A minibinder for the endoribonuclease YbeY, mutant by mutant

Let's begin with the surface our binder covers. The target is endoribonuclease YbeY from the Parcubacteria group, and the site runs across several strands and onto neighbouring helices, mixing hydrophobic side chains with polar and charged ones. Our 77-residue minibinder meets it with a loop and two helices.

Here is the target: MDAAAKRLRISYKKIKDEVLGKEYDLSLAFLSASEMRDVTIRTKNKDKVSNVLSFPLSKTSGEILICRKAAAPFSVGYLFIHGLFHLKGFKHGVRMETQERRILKQFKLRMHEQNSHRN

And here is the starting binder: SNFKNYYPVVLNDAEDPQVMKVELENKIYLFQKAKKLTKEQVKIQEKILEKIGEIVEDDPELKKLLEKAKKEFEKVK

A model of the two together, with the target as the first chain:
């Protein structure tokens, strides 16, 4: 595997261990748009397709659900990191954004997808 | 596409019975839709279901939902 391919791969376990610790049990699933719509309706009572949902199941376990089709303009890596900080108890705001940027930089990930695929 | 919604659910009290009910119903639904789980997914889901069992031990309604989630899990394990 070449170095460029390694950099583009998301190491979910390493990122999870950095943000939540090795003892946290995390389930990560990628849902279709219809699956995410159904879960969003049940969870938020809204007929929408969320891009990411986080469910804290205990103090040391949780689940992150991501819909790739609903991700744009955000990268999947960013949505995962965003979900981790929600599981850690952060609220939307500057403190959470600062932590998200720190993790993105540490793992060499972008917040947004590159636009080259659209052109 | 209008798929731009950003709605993470942050619930600081996973022991709230209404929150746990929704989470178990979602887990049942997702297991019912799932194809065969990978070995890694099985390991994680077993740990999560065990932890949920400790939380819902004294709630008969949630225990019923957990047992259903376990039944659906066995089908995709």
């Amino acid at each position: 595997m070449d170095a460029a391919a390694k950099r583009l791969r998301i190491s979910y376990k390493k990122i999870k261990d950095e943000v939540l610790g090795k003892e946290y049990d995390l389930s990560l699933a990628f849902l279709s748009a219809s699956e995410m719509r159904d879960v969003t309706i049940r969870t938020k009572n809204k007929d929408k397709v969320s891009n990411v949902l986080s469910f804290p199941l205990s103090k040391t376990s949780g689940e992150i659900l991501i819909c790739r089709k609903a991700a744009a303009p955000f990268s999947v890596g960013y949505l995962f990191i965003h979900g981790l900080f929600h599981l850690k108890g952060f609220k939307h705001g500057v403190r959470m954004e600062t932590q998200e940027r720190r993790i993105l930089k540490q793992f060499k990930l972008r917040m947004h997808e590159q636009n080259s695929h659209r052109n | 596409s209008n798929f731009k919604n950003y709605y993470p659910v942050v619930l600081n009290d996973a022991e709230d019975p209404q929150v746990m009910k929704v989470e178990l119903e979602n887990k049942i639904y997702l297991f019912q839709k799932a194809k065969k789980l990978t070995k890694e997914q099985v390991k994680i889901q077993e740990k999560i279901l065990e932890k949920i069992g400790e939380i819902v031990e004294d709630d008969p309604e949630l225990k019923k939902l957990l047992e259903k989630a376990k039944k659906e899990f066995e089908k995709v394990k």

Every structure I describe is computed, and so is every effect on binding; nothing here is measured. Each mutant is made from, and compared with, the best design so far, which I call the parent.

Mutant 1. Introduced into the binder, Tyr6→Asp/Glu25→Asp gives a predicted affinity that is severely compromised. In the parent, loop residue Tyr6 only grazes the target's Val52, and Glu25, on the first helix, only grazes the target's Arg42. The mutant cannot be placed reliably on the target, so we have no new contacts to inspect, and the faint old ones don't explain so large a loss. We keep the parent.

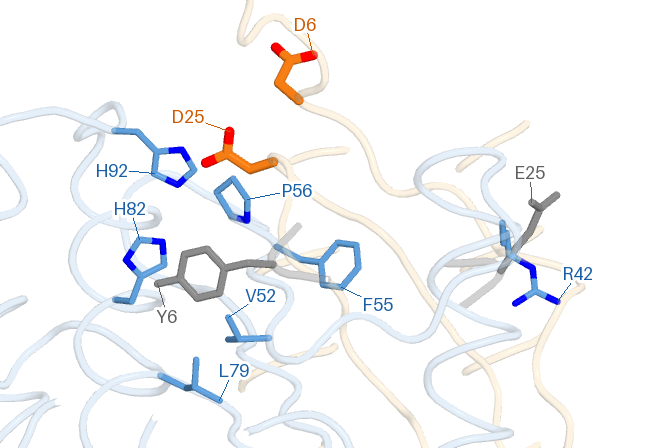
Tyr6→Asp/Glu25→Asp laid onto the parent's pose, with old side chains in gray, new ones in orange, and target residues, including Arg42 and Val52, in blue. Dashes in these pictures mark polar contacts in a single prediction; the text goes by what most predictions agree on, which may be fewer bonds.

Mutant 2. Computed for Lys33→Arg: tighter binding to the target. The lysine, on the first helix, hardly reaches the target's Glu35, whereas the arginine rests against it and forms a salt bridge. Its longer reach and broad charged tip probably suit that carboxylate. We carry Arg33 forward.

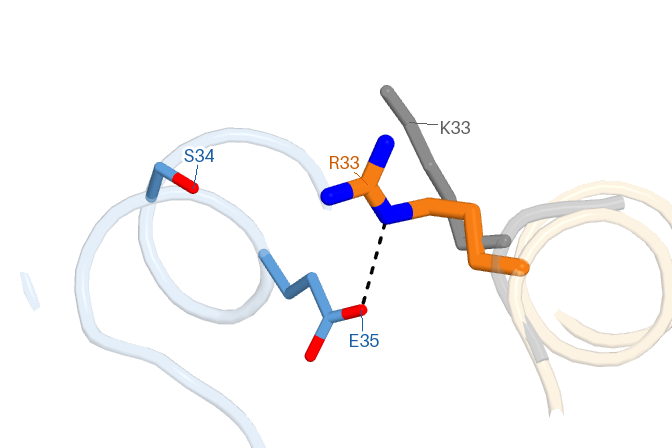
Lys33→Arg beside the target's Ser34 and Glu35.

Mutant 3. Carrying Asp13→Pro/Lys47→Arg, the binder is predicted to attach much more firmly. In the loop, Asp13 has no lasting partner, but proline settles against the target's Phe55, Pro56 and Leu57, a plausible home for a nonpolar ring. On the second helix, Arg47 keeps the lysine's contact with target Asp25 and adds a salt bridge. The binder also shifts, trading some loop contacts and pairing the backbone of its Val9 with that of target Ser54. We can't divide the credit, and both mutations go forward.

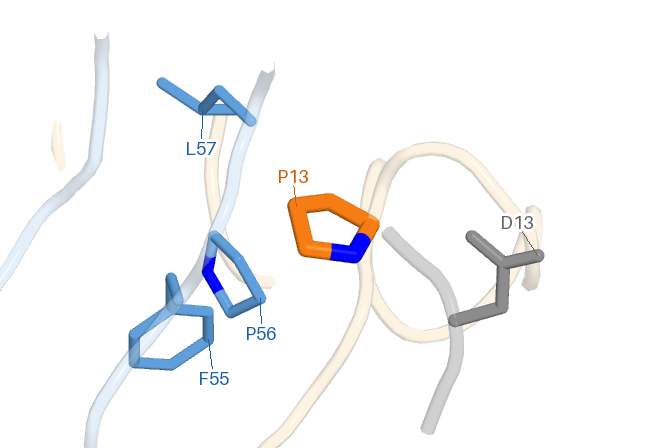
Asp13→Pro with the target's Phe55, Pro56 and Leu57, the old binder laid onto the new pose.

Mutant 4. With Tyr6→Leu/Pro13→Ile introduced, the modelled affinity falls sharply. Binder position 6 only skims the target with either side chain. At position 13, the proline's packing against target Phe55, Pro56 and Leu57 dwindles to a light touch on Pro56. The binder moves, and its backbone bond to target Ser54 disappears. I suspect that proline's shape matters beyond its hydrophobicity, though Leu6 may share the blame. The parent stays.

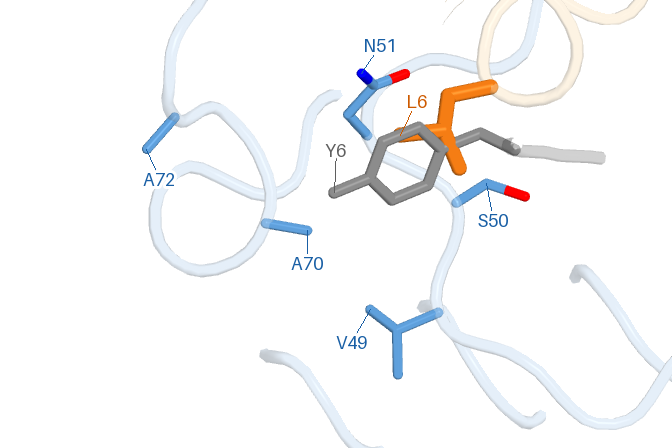
Tyr6→Leu among the target's Val49, Ser50, Asn51, Ala70 and Ala72.

Mutant 5. Computed for Ser1→Phe/Leu30→Val: weaker binding to the target. At the binder's tip, phenylalanine loses what little contact the serine has. On the first helix, Leu30 sits against target Ala29, while the shorter valine merely brushes Ala29 and Leu31. The binder's Arg33 also loses its hydrogen bond to the backbone of target Phe30. Lost reach at position 30 seems the likelier cause, and neither mutation is kept.

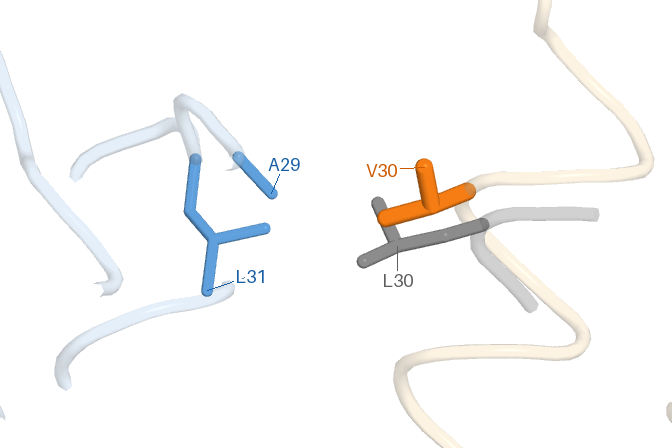
Leu30→Val next to the target's Ala29 and Leu31.

Mutant 6. Carrying Val9→Asp/Glu23→Leu, the binder is expected to attach more firmly. In the loop, Asp9 gives up the valine's contact with target Val52, keeps the backbone bond to Ser54, and adds hydrogen bonds to the target's His82 and His86. On the first helix, Glu23 holds a negative charge close to target Glu63; leucine removes that charge and lies against both Glu63 and Phe55. The gain could come from the new bonds, the relieved repulsion or the added packing. This becomes our parent.

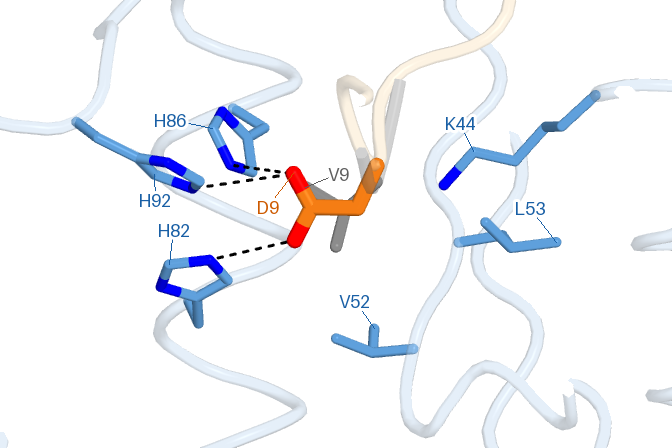
Val9→Asp with target residues including Val52, His82 and His86.

Mutant 7. Introduced together, Val22→Thr/Arg33→Lys gives a predicted affinity that is roughly conserved. Threonine, close to valine in shape, keeps the first helix against the target's Val39, Arg42 and Thr43. Lys33 loses the arginine's salt bridge to target Glu35 and its hydrogen bond to the backbone of target Phe30. After mutant 2 you might expect a penalty, and the contacts don't tell us why none appears. We stay with the parent.

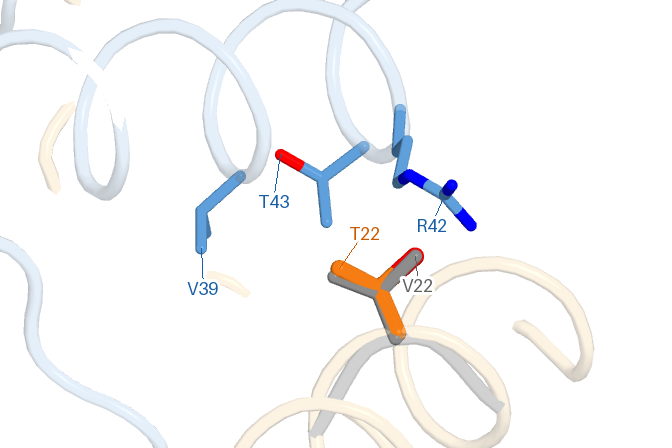
Val22→Thr facing the target's Val39, Arg42 and Thr43.

Mutant 8. Computed for Leu11→Thr/Glu25→Tyr: far weaker binding. The loop's Leu11 nestles among target Thr43, Lys44, Leu53 and Phe55. The smaller, more polar threonine retains only Phe55 from that group, although its backbone still bonds to target Ser54. Meanwhile, Tyr25 forfeits the glutamate's salt bridge to target Arg42 and finds no steady replacement. Either loss could matter, and we drop both mutations.

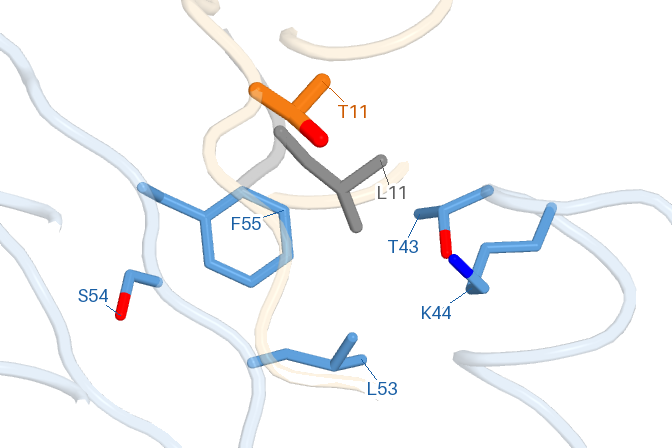
Leu11→Thr amid the target's Thr43, Lys44, Leu53, Ser54 and Phe55.

Mutant 9. Carrying Tyr6→Phe, the binder is predicted to attach with about equal firmness. In this parent, Tyr6 has no stable contact with the target, and phenylalanine just grazes target His92, while the binder's Tyr7 picks up target Lys46. The hydroxyl appears dispensable, but the parent stands.

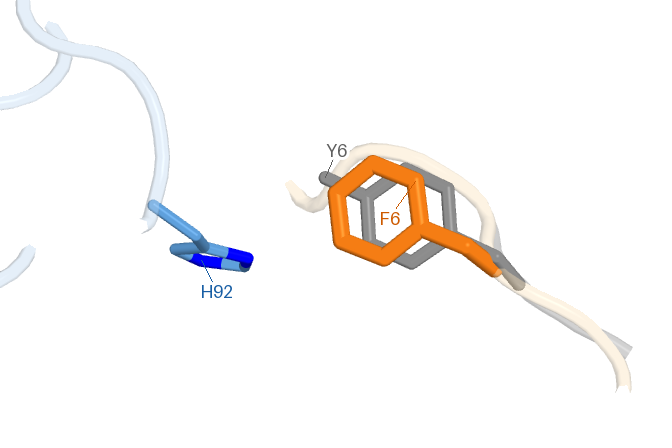
Tyr6→Phe near the target's His92.

Mutant 10. Introduced into the binder, Val22→Glu/Ile48→Gly leaves the computed affinity badly compromised. Glu22 gains a salt bridge to target Arg42 but loses the valine's contact with target Val39. On the second helix, Ile48 lies across the target's Asp25 and Ser27, and glycine has no side chain to put there. Glycine may also loosen the helix, which would fit the binder's Arg47 no longer packing against Asp25. The new salt bridge evidently doesn't cover the costs, and neither mutation goes forward.

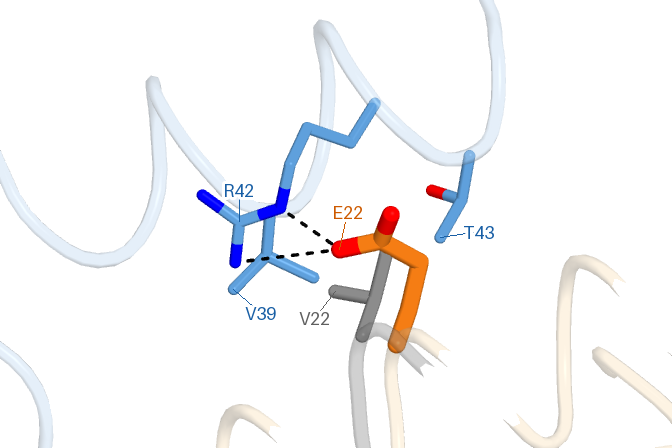
Val22→Glu with the target's Val39, Arg42 and Thr43.

Mutant 11. Computed for Lys4→Phe/Ile44→Val: essentially unaltered binding. Loop position 4 goes from having no regular partner to a glancing contact with target Val49. On the second helix, valine rests on target Asp25 just as isoleucine does, so the extra carbon seems to add little. The parent is unchanged.

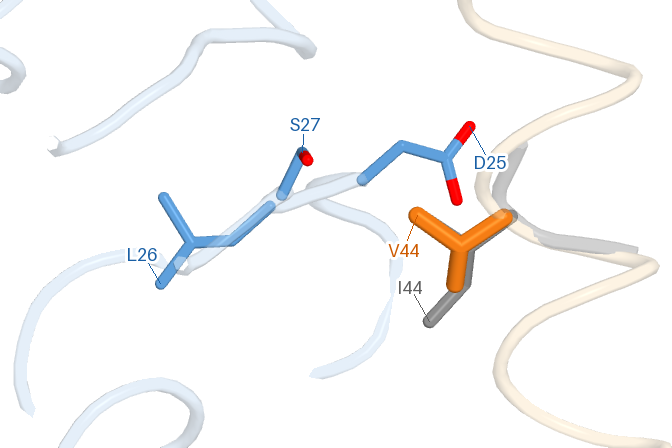
Ile44→Val alongside the target's Asp25, Leu26 and Ser27.

Mutant 12. Carrying Pro8→Trp/Arg47→Asn, the binder is expected to hold on about as firmly as before. In the loop, Pro8 offers a backbone hydrogen bond to target Lys44; tryptophan instead spreads over a broad target patch that includes Val52, Phe74, Tyr78 and Leu79. Asn47 still touches target Asp25, with a hydrogen bond in place of the salt bridge. A gain and a loss may cancel, or both may be small. We keep the parent.

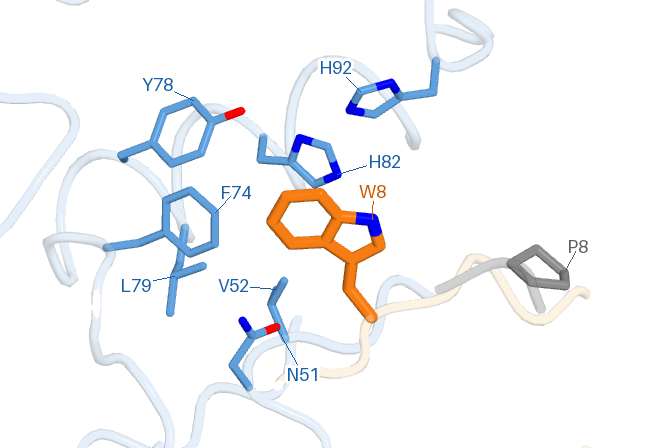
Pro8→Trp with target residues including Val52, Phe74, Tyr78 and Leu79, the old binder laid onto the new pose.

Mutant 13. With Val19→Phe/Arg33→Leu introduced, the predicted affinity is compromised. Val19, on the first helix, fits against target Thr43 and Phe55, but phenylalanine makes no lasting contact, perhaps because it is too bulky. Leu33 still touches target Glu35 but cannot supply the arginine's salt bridge or hydrogen bond. The binder shifts, and its Asp9 loses the backbone pairing with target Ser54. Either mutation could be responsible, and neither is retained.

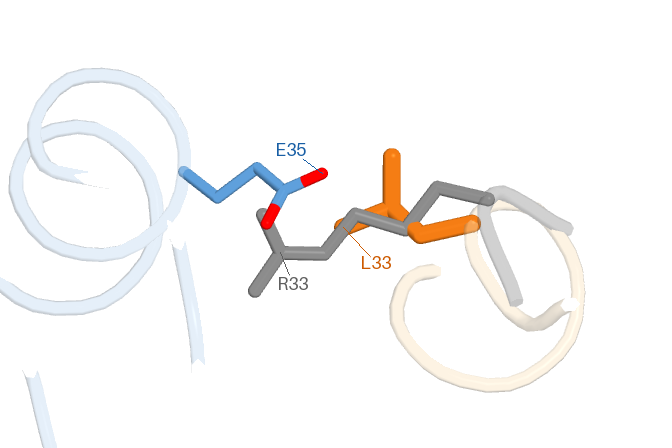
Arg33→Leu beside the target's Glu35, the old binder laid onto the new pose.

Mutant 14. Computed for Asp9→Phe/Tyr29→Phe: much the same binding. Phe9 loses the hydrogen bonds to target His82 and His86 but keeps the backbone bond to Ser54. On the first helix, Phe29 loses the tyrosine's hydrogen bond to target Glu35 while still leaning on it. Those side-chain bonds therefore look optional, which hints that Leu23 may account for much of the gain in mutant 6. The parent remains.

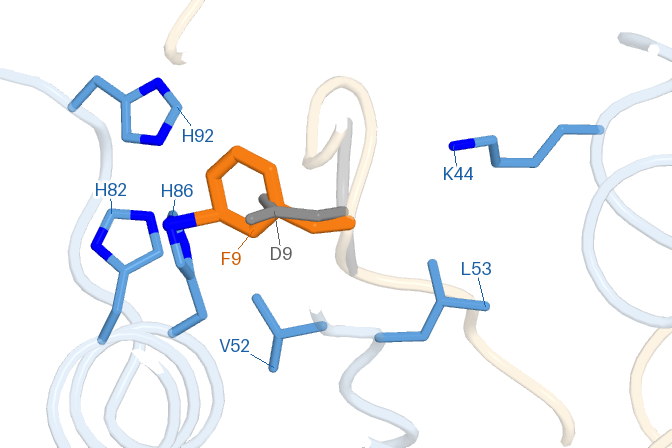
Asp9→Phe with target residues including Val52, His82 and His86.

Mutant 15. Carrying Tyr7→Trp, the binder attaches, in the prediction, with about equal firmness. This loop tyrosine has no steady partner, and the larger ring only brushes target His92. Extra aromatic surface presumably buys little when so little of it meets the target. We keep Tyr7.

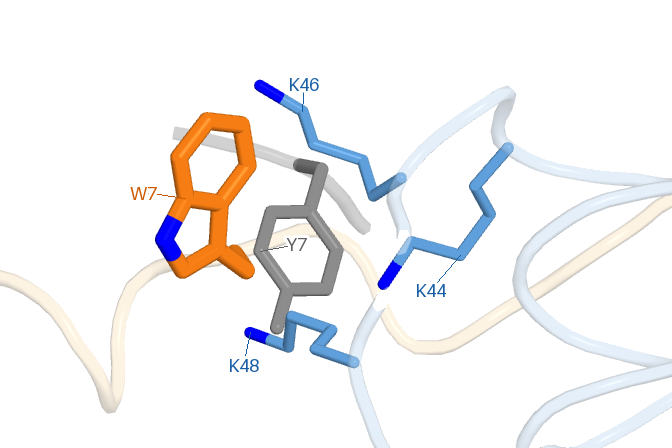
Tyr7→Trp with the target's Lys44, Lys46 and Lys48.

Mutant 16. Introduced into the binder's loop, Tyr7→Lys/Glu15→Asp gives a modelled affinity that is about conserved. Where Tyr7 has no firm contact, lysine just reaches target His92, and neither acid at position 15 engages the target. The binder's Pro8 gains contacts with target His82 and His86, to no evident benefit. Both mutated positions seem peripheral, and the parent stays.

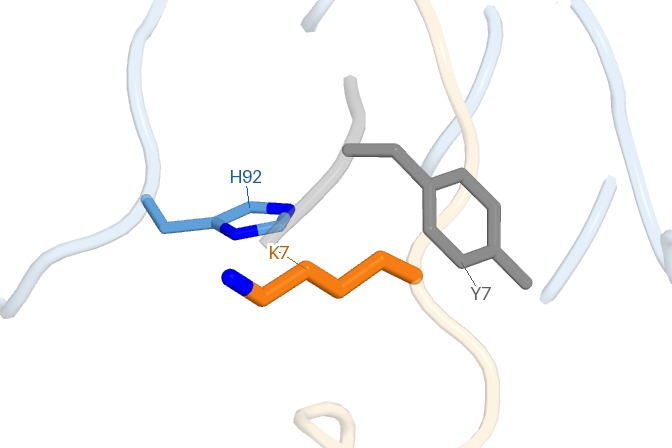
Tyr7→Lys near the target's His92, the old binder laid onto the new pose.

So the best design overall is mutant 6, which carries Val9→Asp/Asp13→Pro/Glu23→Leu/Lys33→Arg/Lys47→Arg. It is predicted to bind far better than the starting binder, and its interface is modelled with confidence.

Here is its sequence: SNFKNYYPDVLNPAEDPQVMKVLLENKIYLFQRAKKLTKEQVKIQERILEKIGEIVEDDPELKKLLEKAKKEFEKVK

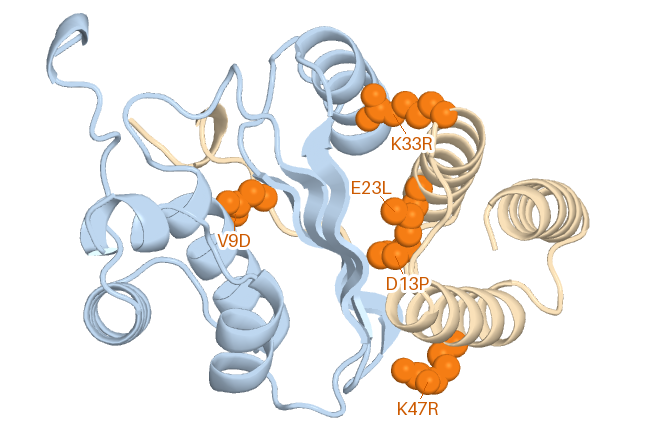
The whole final complex, with the target in pale blue, the binder in pale orange, and side chains that differ from the start as orange spheres.

What, then, does this target want from a binder? The predictions favor well-fitted nonpolar side chains around the target's Phe55: proline at binder position 13, leucine at 11, a compact valine at 19, and leucine at 23, where an acid would face target Glu63. They also favor a loop whose backbone pairs with target Ser54 through binder positions 9 and 11, while the side chain at 9 can vary.

Along the binder's helices, they favor valine or the similarly shaped threonine at 22, leucine at 30 and isoleucine at 48. Complementary charges complete the picture, with binder Glu25 facing target Arg42, binder Arg33 facing target Glu35, and binder Arg47 facing target Asp25, although each arginine is replaced in one double mutant at no net predicted cost. Binder positions 4, 7, 15, 29 and 44 appear to tolerate the changes tried.

Most of these preferences come from paired mutations, so treat them as inferences. With that caution, the predictions advise against shrinking the binder's side chains at 11, 30 and 48, adding bulk at 19, or replacing Pro13 or Glu25. An aromatic ring at 6 is also the safer choice, even though its contacts don't tell us why.